Designing an antibody Fv against a bacterial YkoF domain protein

The target is a bacterial protein annotated as containing a putative thiamin/hydroxymethyl pyrimidine-binding YkoF domain.

Target sequence: MISCQVALYPLATKEFDQVIVEALDAVKPLKEEGLTIEVGSMSTIFKGPDDLVWKAVRLLFDTAKQNGQQIVLNTQISNECGCDL

Starting antibody Fv: VH: EVQLVESGGGLVQPGGSLRLSCAASGFEIVFYMMNWVRQAPGKGLEWVGEIFHIFPGVTTHYAESVKGRFTISRDDSKNSLYLQMNSLKTEDTAVYYCARLNKYITEYLTDEERKDPWGQGTTVTVSS VL: DIVMTQTPLSLSVTPGQPASISCKSSQSLLSSYGKNRLNWVLQKPGQSPQRLIYEASNRDSGVPDRFSGSGSGTDFTLKISRVEAEDVGVYYCMQVYDLYTFGQGTKLEIK

The predicted pose of the binder on its target:
């Protein structure tokens, strides 16, 4: 079980909303596989099994950069999940 | 099944305030674009505002006619959307709808997620 | 702000006959992703609105195939090939390109 805080920054686009929505839509189905997505006022955190969290981060990045879209994806990863035991 | 249920409508005097609620079930509102839309008596539909998740956090947008007077918020733990209406005017008299409106239809959405569910509406009357 | 103009504002149709509703936007609704950000919404008497068409031409699940949407950029059309009694209501085009704007609505009646 690991956690990953994510921040996604589409660069040089007026359509940043579409980049965000498409990336979120791509990742949401992983909740059926056990991914937890925690949304705070200033944070978004993926929690779950190691491979699933890495899959979510990769999917978020790959989806957001489609069609030549330039992005920055900032991540902070910990093996101290903070999950309920 | 997906449901949206508005409440909190009523009669209020000009200059007054009112808070509308929308209880969502069958999906988690935090992950979707959520909207308020209103319809004045005998008139067409008018968009009021939206709230949605960004990485990180949330953003809101408002129609010019309500900007500065209305505030959209949500309580993700209650899966509920709110519309705080201040400095009410007679032209704010309408049925207010809560809706999940997909501005963008992505290839990742299920058939259910592609739908735009609306609530039944709640009536606000601003009158002396 | 994007202005949406519908014509006609009222339409009276004999059952089984076709109907056509025009929607024009003050600016192009074609996104950089190649999608026309235009929806068609029906409000039947006494009911909440429901979407019929998204992205100008895609029917929502459960919408009869007698409904079709067409157009691109600034000019869009909703057609009903054979109007039925259950089709009565007010039809709105709605742009979703820059925030949201509804057209004035077209009231469809059976004569």
């Amino acid at each position: 079980m690991i956690s990953c805080q994510v921040a996604l920054y589409p660069l040089a686009t007026k359509e940043f909303d579409q980049v965000i929505v498409e990336a979120l839509d791509a990742v949401k189905p992983l909740k059926e596989e056990g991914l937890t997505i925690e949304v705070g006022s200033m944070s978004t955190i993926f929690k779950g099994p190691d491979d699933l969290v890495w899959k979510a981060v990769r999917l978020l990045f790959d989806t957001a950069k489609q069609n030549g879209q330039q992005i920055v994806l900032n991540t902070q990863i910990s093996n101290e999940c903070g999950c309920d035991l | 099944e997906v449901q949206l249920v508005e409440s909190g409508g009523g009669l209020v005097q000009p200059g007054g305030s009112l808070r509308l609620s929308c209880a969502a079930s069958g999906f988690e509102i935090v992950f979707y674009m959520m909207n308020w839309v209103r319809q004045a008596p005998g008139k067409g539909l008018e968009w009021v505002g939206e709230i949605f998740h960004i990485f990180p956090g949330v953003t809101t947008h408002y129609a010019e006619s309500v900007k500065g007077r209305f505030t959209i918020s949500r309580d993700d733990s209650k899966n509920s959307l709110y519309l705080q209406m201040n400095s009410l005017k007679t032209e704010d008299t309408a049925v207010y709808y809560c809706a999940r409106l997909n501005k963008y239809i992505t290839e990742y959405l299920t058939d259910e997620e592609r739908k735009d569910p609306w609530g039944q509406g709640t009536t606000v009357t601003v009158s002396s | 702000d994007i202005v949406m103009t519908q014509t006609p504002l009222s339409l009276s149709v004999t059952p089984g006959q076709p109907a056509s509703i025009s929607c024009k936007s003050s600016q192009s609704l074609l996104s950089s992703y190649g999608k026309n950000r235009l929806n068609w919404v029906l409000q039947k008497p006494g009911q909440s609105p429901q979407r019929l068409i998204y992205e100008a031409s895609n029917r929502d699940s459960g919408v009869p195939d007698r409904f079709s949407g067409s157009g691109s950029g600034t000019d869009f059309t909703l057609k009903i090939s054979r109007v039925e009694a259950e089709d009565v209501g007010v039809y709105y085009c709605m742009q979703v390109y820059d925030l949201y704007t509804f057209g004035q609505g077209t009231k469809l009646e059976i004569k």

Every structure and outcome here is computed rather than measured. Antibody residues carry H: for the heavy chain or L: for the light chain, while target residues have no prefix. Numbering runs sequentially along each chain.

The starting design sits across a target helix and the strands beside it. CDR-H2 tucks H:Phe55 into a largely hydrophobic pocket that includes Val6, Leu8, Ile20, Leu24 and Leu60. CDR-H3 follows the helix past the acidic Asp17, Glu22 and Asp25, while CDR-H1 covers Lys28 and Lys31. The light chain meets Glu15 and Gln18 through CDR-L1.

1. The first mutant combines H:F55L with H:E107P, and it ranks higher than the start. Leucine keeps most of phenylalanine's pocket contacts, losing Ala7. In CDR-H3, proline hardly reaches Glu22 but removes a negative charge beside it, which may relieve repulsion. H:Pro56 also gains backbone hydrogen bonds with Ser43 and Thr44. Neither mutation can be credited alone, and both enter the working design.

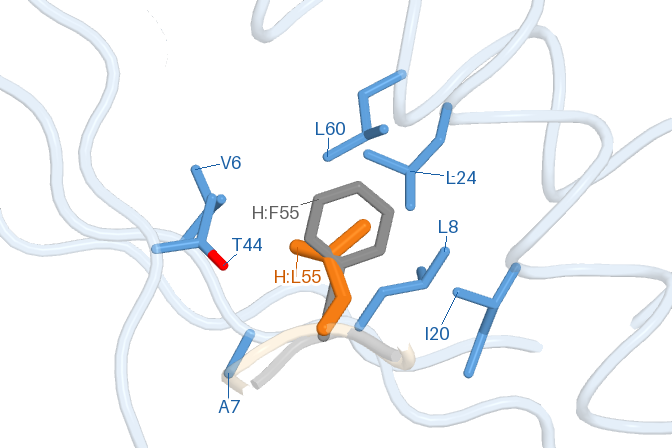
H:F55L among Val6, Leu8, Ile20, Leu24 and Leu60, with the old side chain gray, the new one orange and target residues blue. Throughout, dashed lines are the polar contacts of just the one model drawn; only those that persist from model to model count as bonds in the text.

2. With H:P56H and H:G57M in CDR-H2, the ranking stays about level. Histidine keeps Ala7 and reaches Tyr9, but gives up proline's contacts with Met42, Ser43 and Thr44. Methionine only grazes Ser41. A new backbone hydrogen bond between H:Leu55 and Thr44 may offset the losses. The working design stays as it is.

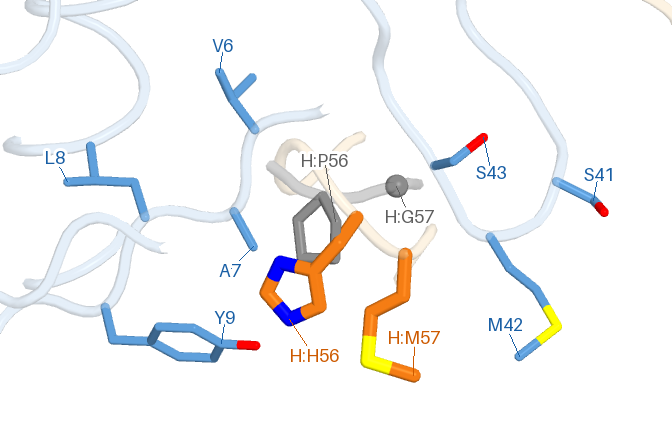
H:P56H and H:G57M near Ala7, Tyr9, Ser41, Met42 and Ser43.

3. Pairing H:T106S with H:Y108V in CDR-H3 makes the modelled interaction weaker. Serine preserves threonine's hydrogen bond to Asp25 but no longer rests on Glu22. Tyrosine spans Glu22, Asp25, Ala26 and Thr63, whereas valine reaches only Asp25. The smaller side chains probably cover too little of the helix, and the pair is dropped.

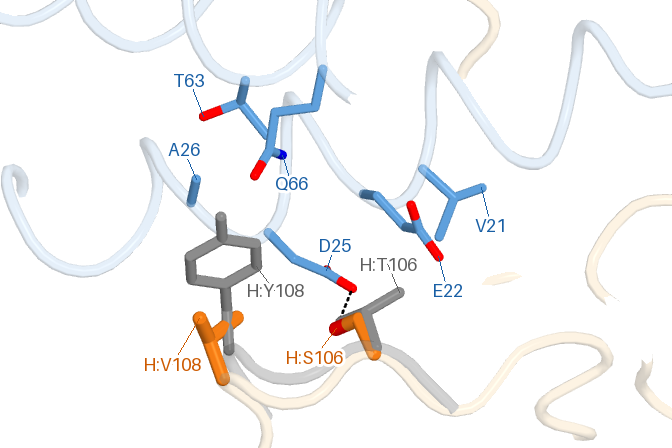
H:Y108V and H:T106S beside Glu22, Asp25, Ala26 and Thr63.

4. For H:P56L with H:Y108T, the predicted effect is strongly negative. Leucine touches Tyr9 in place of proline's packing and backbone bonds, and H:Val58 loses its backbone bond with Ser41. Threonine bonds to the Asp25 backbone but lacks tyrosine's broad contact. Disturbing CDR-H2 and CDR-H3 together may explain the size of the drop. Neither mutation is kept.

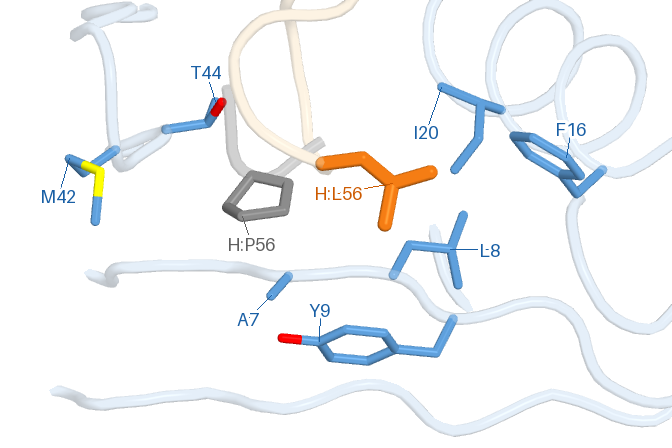
H:P56L with Ala7, Tyr9, Met42 and Thr44.

5. A mutant carrying H:Y108V and L:S32K ranks lower and is set aside. Valine again touches only Asp25. In CDR-L1, lysine exchanges serine's hydrogen bonding with Glu15 for a bond to Thr13. The repeated decline without H:Tyr108 suggests that its ring matters, although another mutation accompanies it each time.

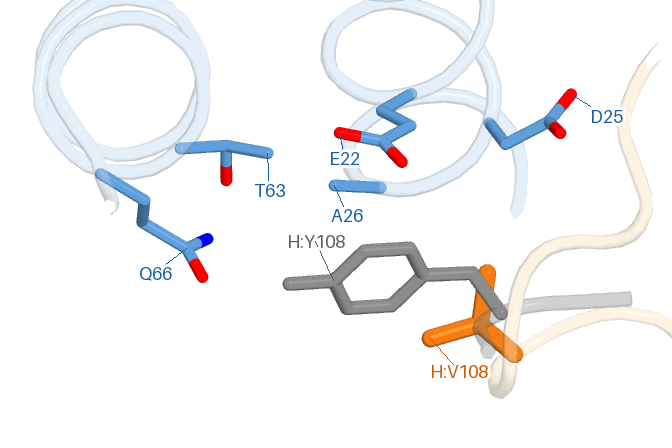
H:Y108V facing Glu22, Asp25, Ala26, Thr63 and Gln66.

6. When CDR-H3 takes H:K103Y and H:L109K, the modelled interaction gets weaker. The salt bridge from H:Lys103 to Asp17 disappears, and tyrosine finds no lasting partner. At H:109, lysine replaces leucine's packing against Asp25 with a salt bridge. That apparently cannot make up for the lost bridge and some lost CDR-H2 packing, so both mutations are discarded.

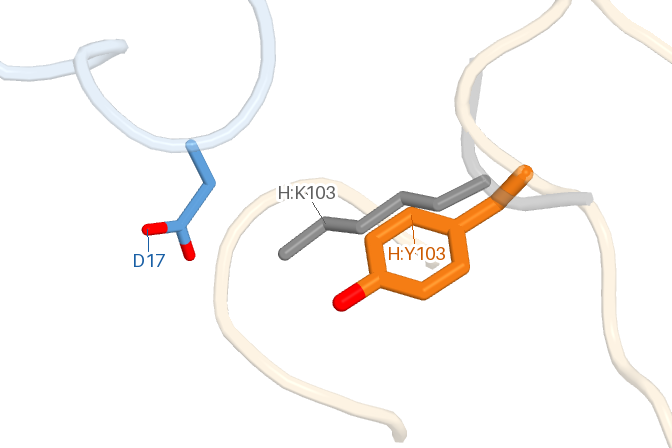
H:K103Y near Asp17.

7. On its own, L:Y33H has an essentially neutral predicted effect. Tyrosine lies against Glu15 and Gln18, while histidine hydrogen bonds to both and still leans on Gln18. Neighbouring L:Ser32 loses its backbone bond to Glu15, so this looks like an even exchange. The working design keeps tyrosine.

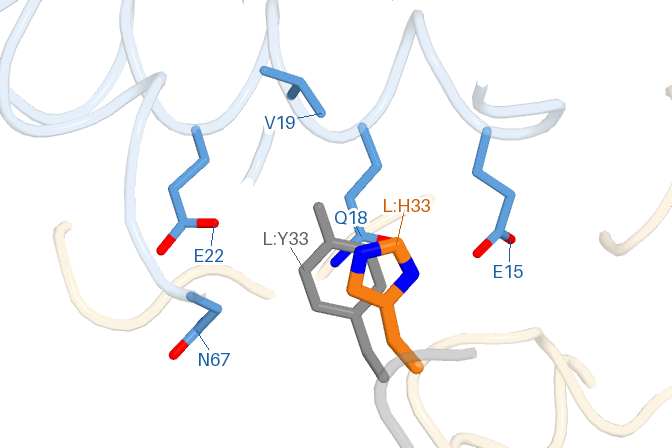
L:Y33H beside Glu15, Gln18 and Glu22.

8. With H:F31W in CDR-H1, the modelled interaction gets stronger. Tryptophan retains phenylalanine's packing against Lys28, Lys31 and Ile37 and adds Val27, though the backbone bond to Lys28 goes. Nearby, H:Val30 meets Ile37 and H:Tyr32 meets Lys28. The larger ring plausibly suits this patch of aliphatic residues and lysine hydrocarbon stems. In CDR-H2, H:Pro56 loses its backbone bonds while H:Leu55 bonds with Leu8. Tryptophan joins the working design.

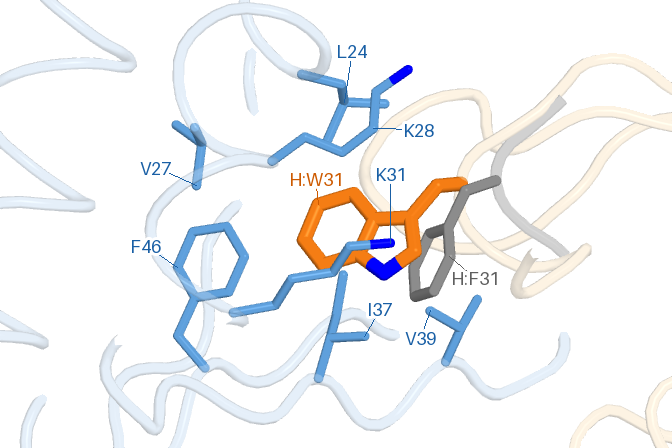
H:F31W among Val27, Lys28, Lys31 and Ile37.

9. Combining H:F52R and H:I54L in CDR-H2 leaves the ranking much the same. Arginine lies against Asp17 as phenylalanine does and adds a salt bridge. Leucine keeps isoleucine's contact with Ile20 but trades Phe16 for Asp17. The new charge pair may only repay the cost of shedding water. Neither mutation is adopted.

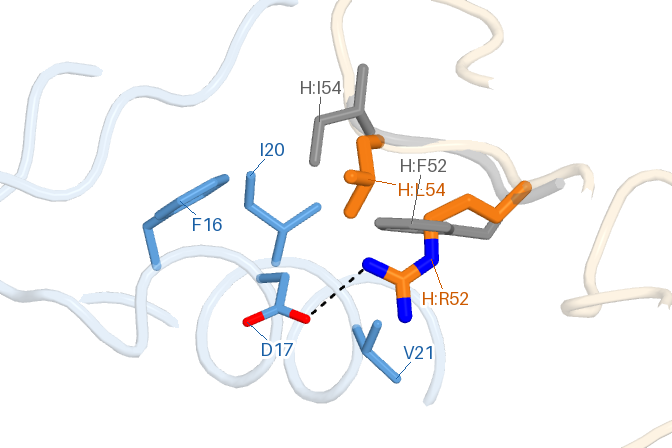
H:I54L and H:F52R near Phe16, Asp17, Ile20 and Val21.

10. H:V58I makes no appreciable difference to the modelled interaction. Both residues bond with Ser41 backbone to backbone, an arrangement that an extra side-chain carbon would be unlikely to change. Valine stays.

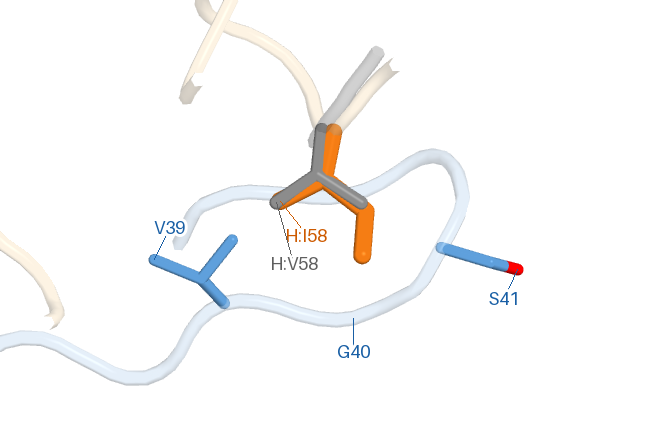
H:V58I alongside Val39, Gly40 and Ser41.

11. The mutant with H:T106Y and L:R37T ranks far lower. Tyrosine still touches Glu22 and bonds to Gln18, but loses threonine's hydrogen bond to Asp25. In CDR-L1, arginine's salt bridge with Glu15 and hydrogen bond to Gln18 vanish, and the short threonine makes no steady contact. Losing polar anchors on both chains is a likely cause, and the pair is rejected.

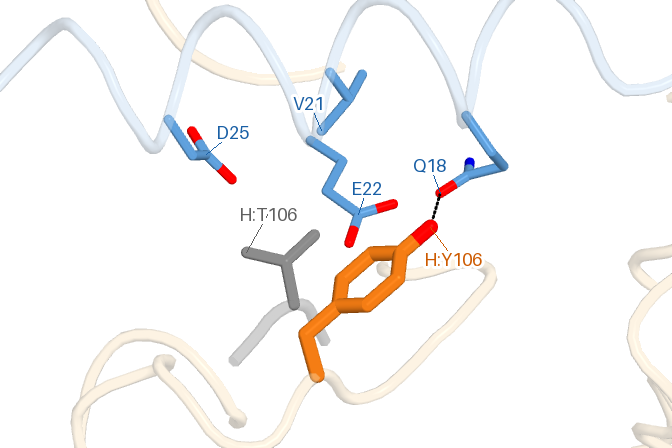
H:T106Y with Gln18, Val21, Glu22 and Asp25.

12. H:W31F together with H:F52R has a negative predicted effect. Arginine again forms a salt bridge with Asp17. Phenylalanine gains Val39 but loses Val27, and the contacts of H:Val30 with Ile37 and H:Tyr32 with Lys28 fall away. Since this reverses mutant 8, the smaller ring is the likelier cause. The working design is unchanged.

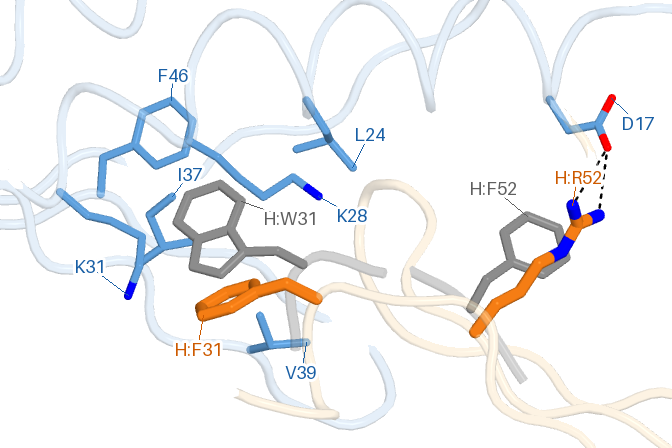
H:W31F and H:F52R with Asp17, Lys28, Lys31, Ile37 and Val39.

13. Paired instead with H:I54L, H:W31F again ranks lower. Leucine touches Phe16 and Ile20 just as isoleucine does. Phenylalanine picks up Leu24 and Val39, yet Val27 and the same neighbouring CDR-H1 contacts are lost. This supports the case for tryptophan, and neither mutation is retained.

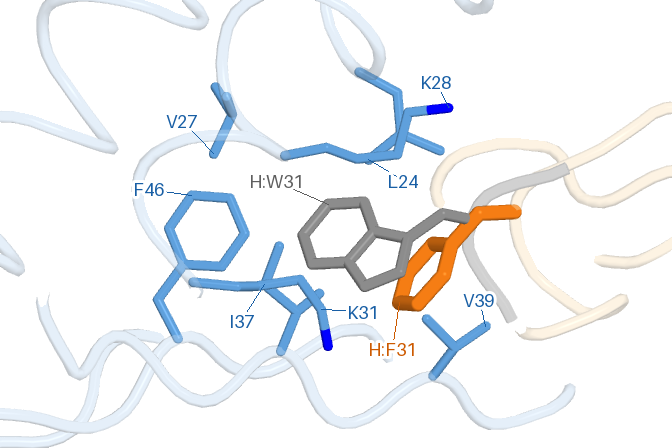
H:W31F among Leu24, Val27, Lys28, Lys31 and Ile37.

14. After H:P107R, the modelled interaction is about as strong as before. Proline only brushes Glu22, whereas arginine hydrogen bonds to Gln66. However, H:Tyr108 loses its own bond to Gln66, so the target seems merely to switch partners. Proline remains.

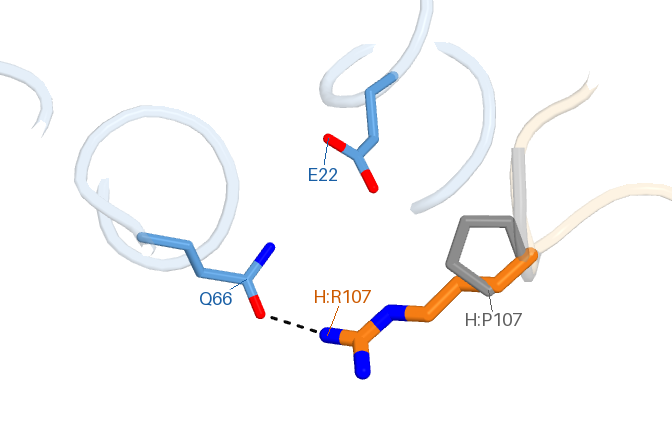
H:P107R near Glu22 and Gln66.

15. For H:Y32F with L:Y33R, the predicted effect is positive. Phenylalanine rests on Lys28 just as tyrosine does. On the light chain, arginine gives up packing against Glu15, keeps Gln18 and forms a salt bridge with Glu22. A long, positive side chain suits this acidic face and may explain the gain, though the mutations are not tested separately. Both enter the working design.

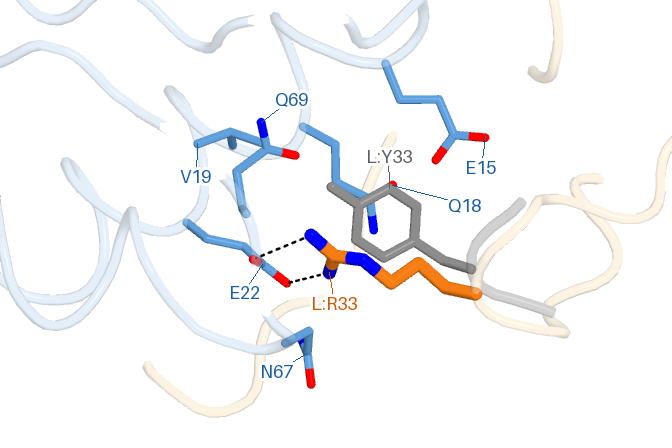
L:Y33R beside Glu15, Gln18 and Glu22.

16. Introducing H:W31Y and H:P56Y makes the modelled interaction much weaker. H:Tyr31 touches Lys28 and hydrogen bonds to Lys31, but lacks tryptophan's contact with Ile37. H:Tyr56 keeps Ala7 and trades Met42 and Ser43 for Tyr9, while H:His53 stops packing against Leu24 and Thr44. A poorer fit in both loops is the probable reason, and the mutant is discarded.

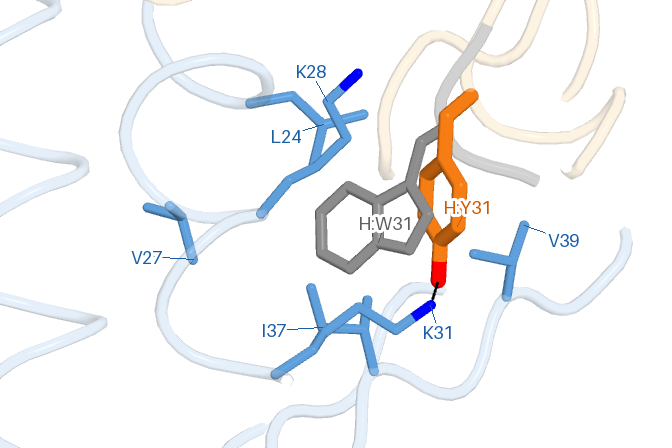
H:W31Y with Val27, Lys28, Lys31 and Ile37.

17. H:L109Q ranks about level with the working design. Leucine's packing against Asp25 becomes a hydrogen bond from glutamine, suggesting that either kind of contact serves here. Leucine is kept.

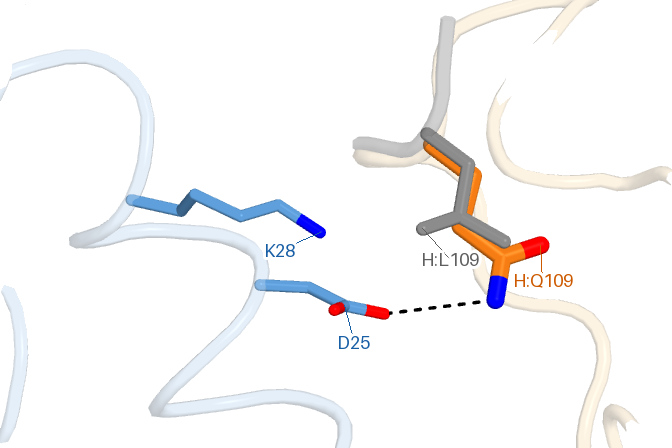
H:L109Q near Asp25 and Lys28.

The best design overall is mutant 15, which carries H:F31W, H:Y32F, H:F55L, H:E107P and L:Y33R. It ranks far higher than the start, and its interface is predicted with confidence.

Final sequence: VH: EVQLVESGGGLVQPGGSLRLSCAASGFEIVWFMMNWVRQAPGKGLEWVGEIFHILPGVTTHYAESVKGRFTISRDDSKNSLYLQMNSLKTEDTAVYYCARLNKYITPYLTDEERKDPWGQGTTVTVSS VL: DIVMTQTPLSLSVTPGQPASISCKSSQSLLSSRGKNRLNWVLQKPGQSPQRLIYEASNRDSGVPDRFSGSGSGTDFTLKISRVEAEDVGVYYCMQVYDLYTFGQGTKLEIK

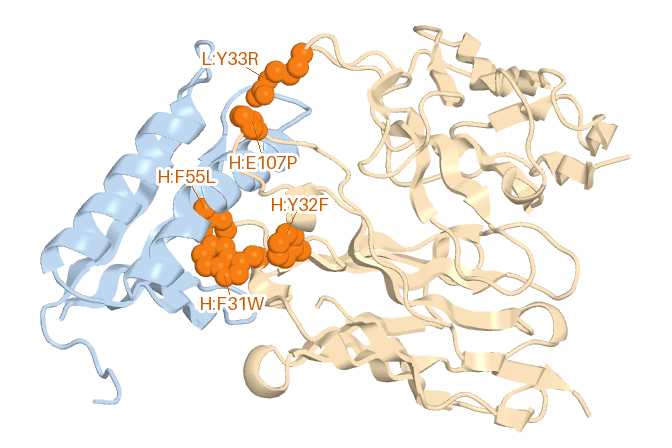
The final complex, with the target pale blue, the antibody pale orange and side chains that differ from the start as orange spheres.

So what does this target want from a binder? The predictions favor hydrophobic contact in the pocket and around Ile37, with polar and positive partners along the acidic helix face. The clearest preference is for tryptophan at H:31, against Lys28 and Ile37, with an aromatic neighbour at H:32. In the best model, H:Leu55 fills the pocket, H:His53 meets Leu24 and Thr44, and the CDR-H2 backbone pairs with Leu8, Ser41 and Ser43.

Along the helix, the favored arrangement places H:Lys103 at Asp17, L:Arg33 at Glu22 and L:Arg37 at Gln18. It also has a small hydroxyl side chain, H:Thr106, bonding to Asp25, and a broad ring, H:Tyr108, over Ala26 and Thr63. Proline and arginine serve about equally at H:107, as do leucine and glutamine at H:109.

The predictions argue against smaller rings at H:31. On the less direct evidence of paired mutations, they also discourage shrinking H:Tyr108, removing H:Lys103 or L:Arg37, and placing an acid beside Glu22. Replacing H:Pro56 looks risky, although one such mutant holds level. An added salt bridge or hydrogen bond does not reliably improve predicted binding, especially when it displaces an existing contact.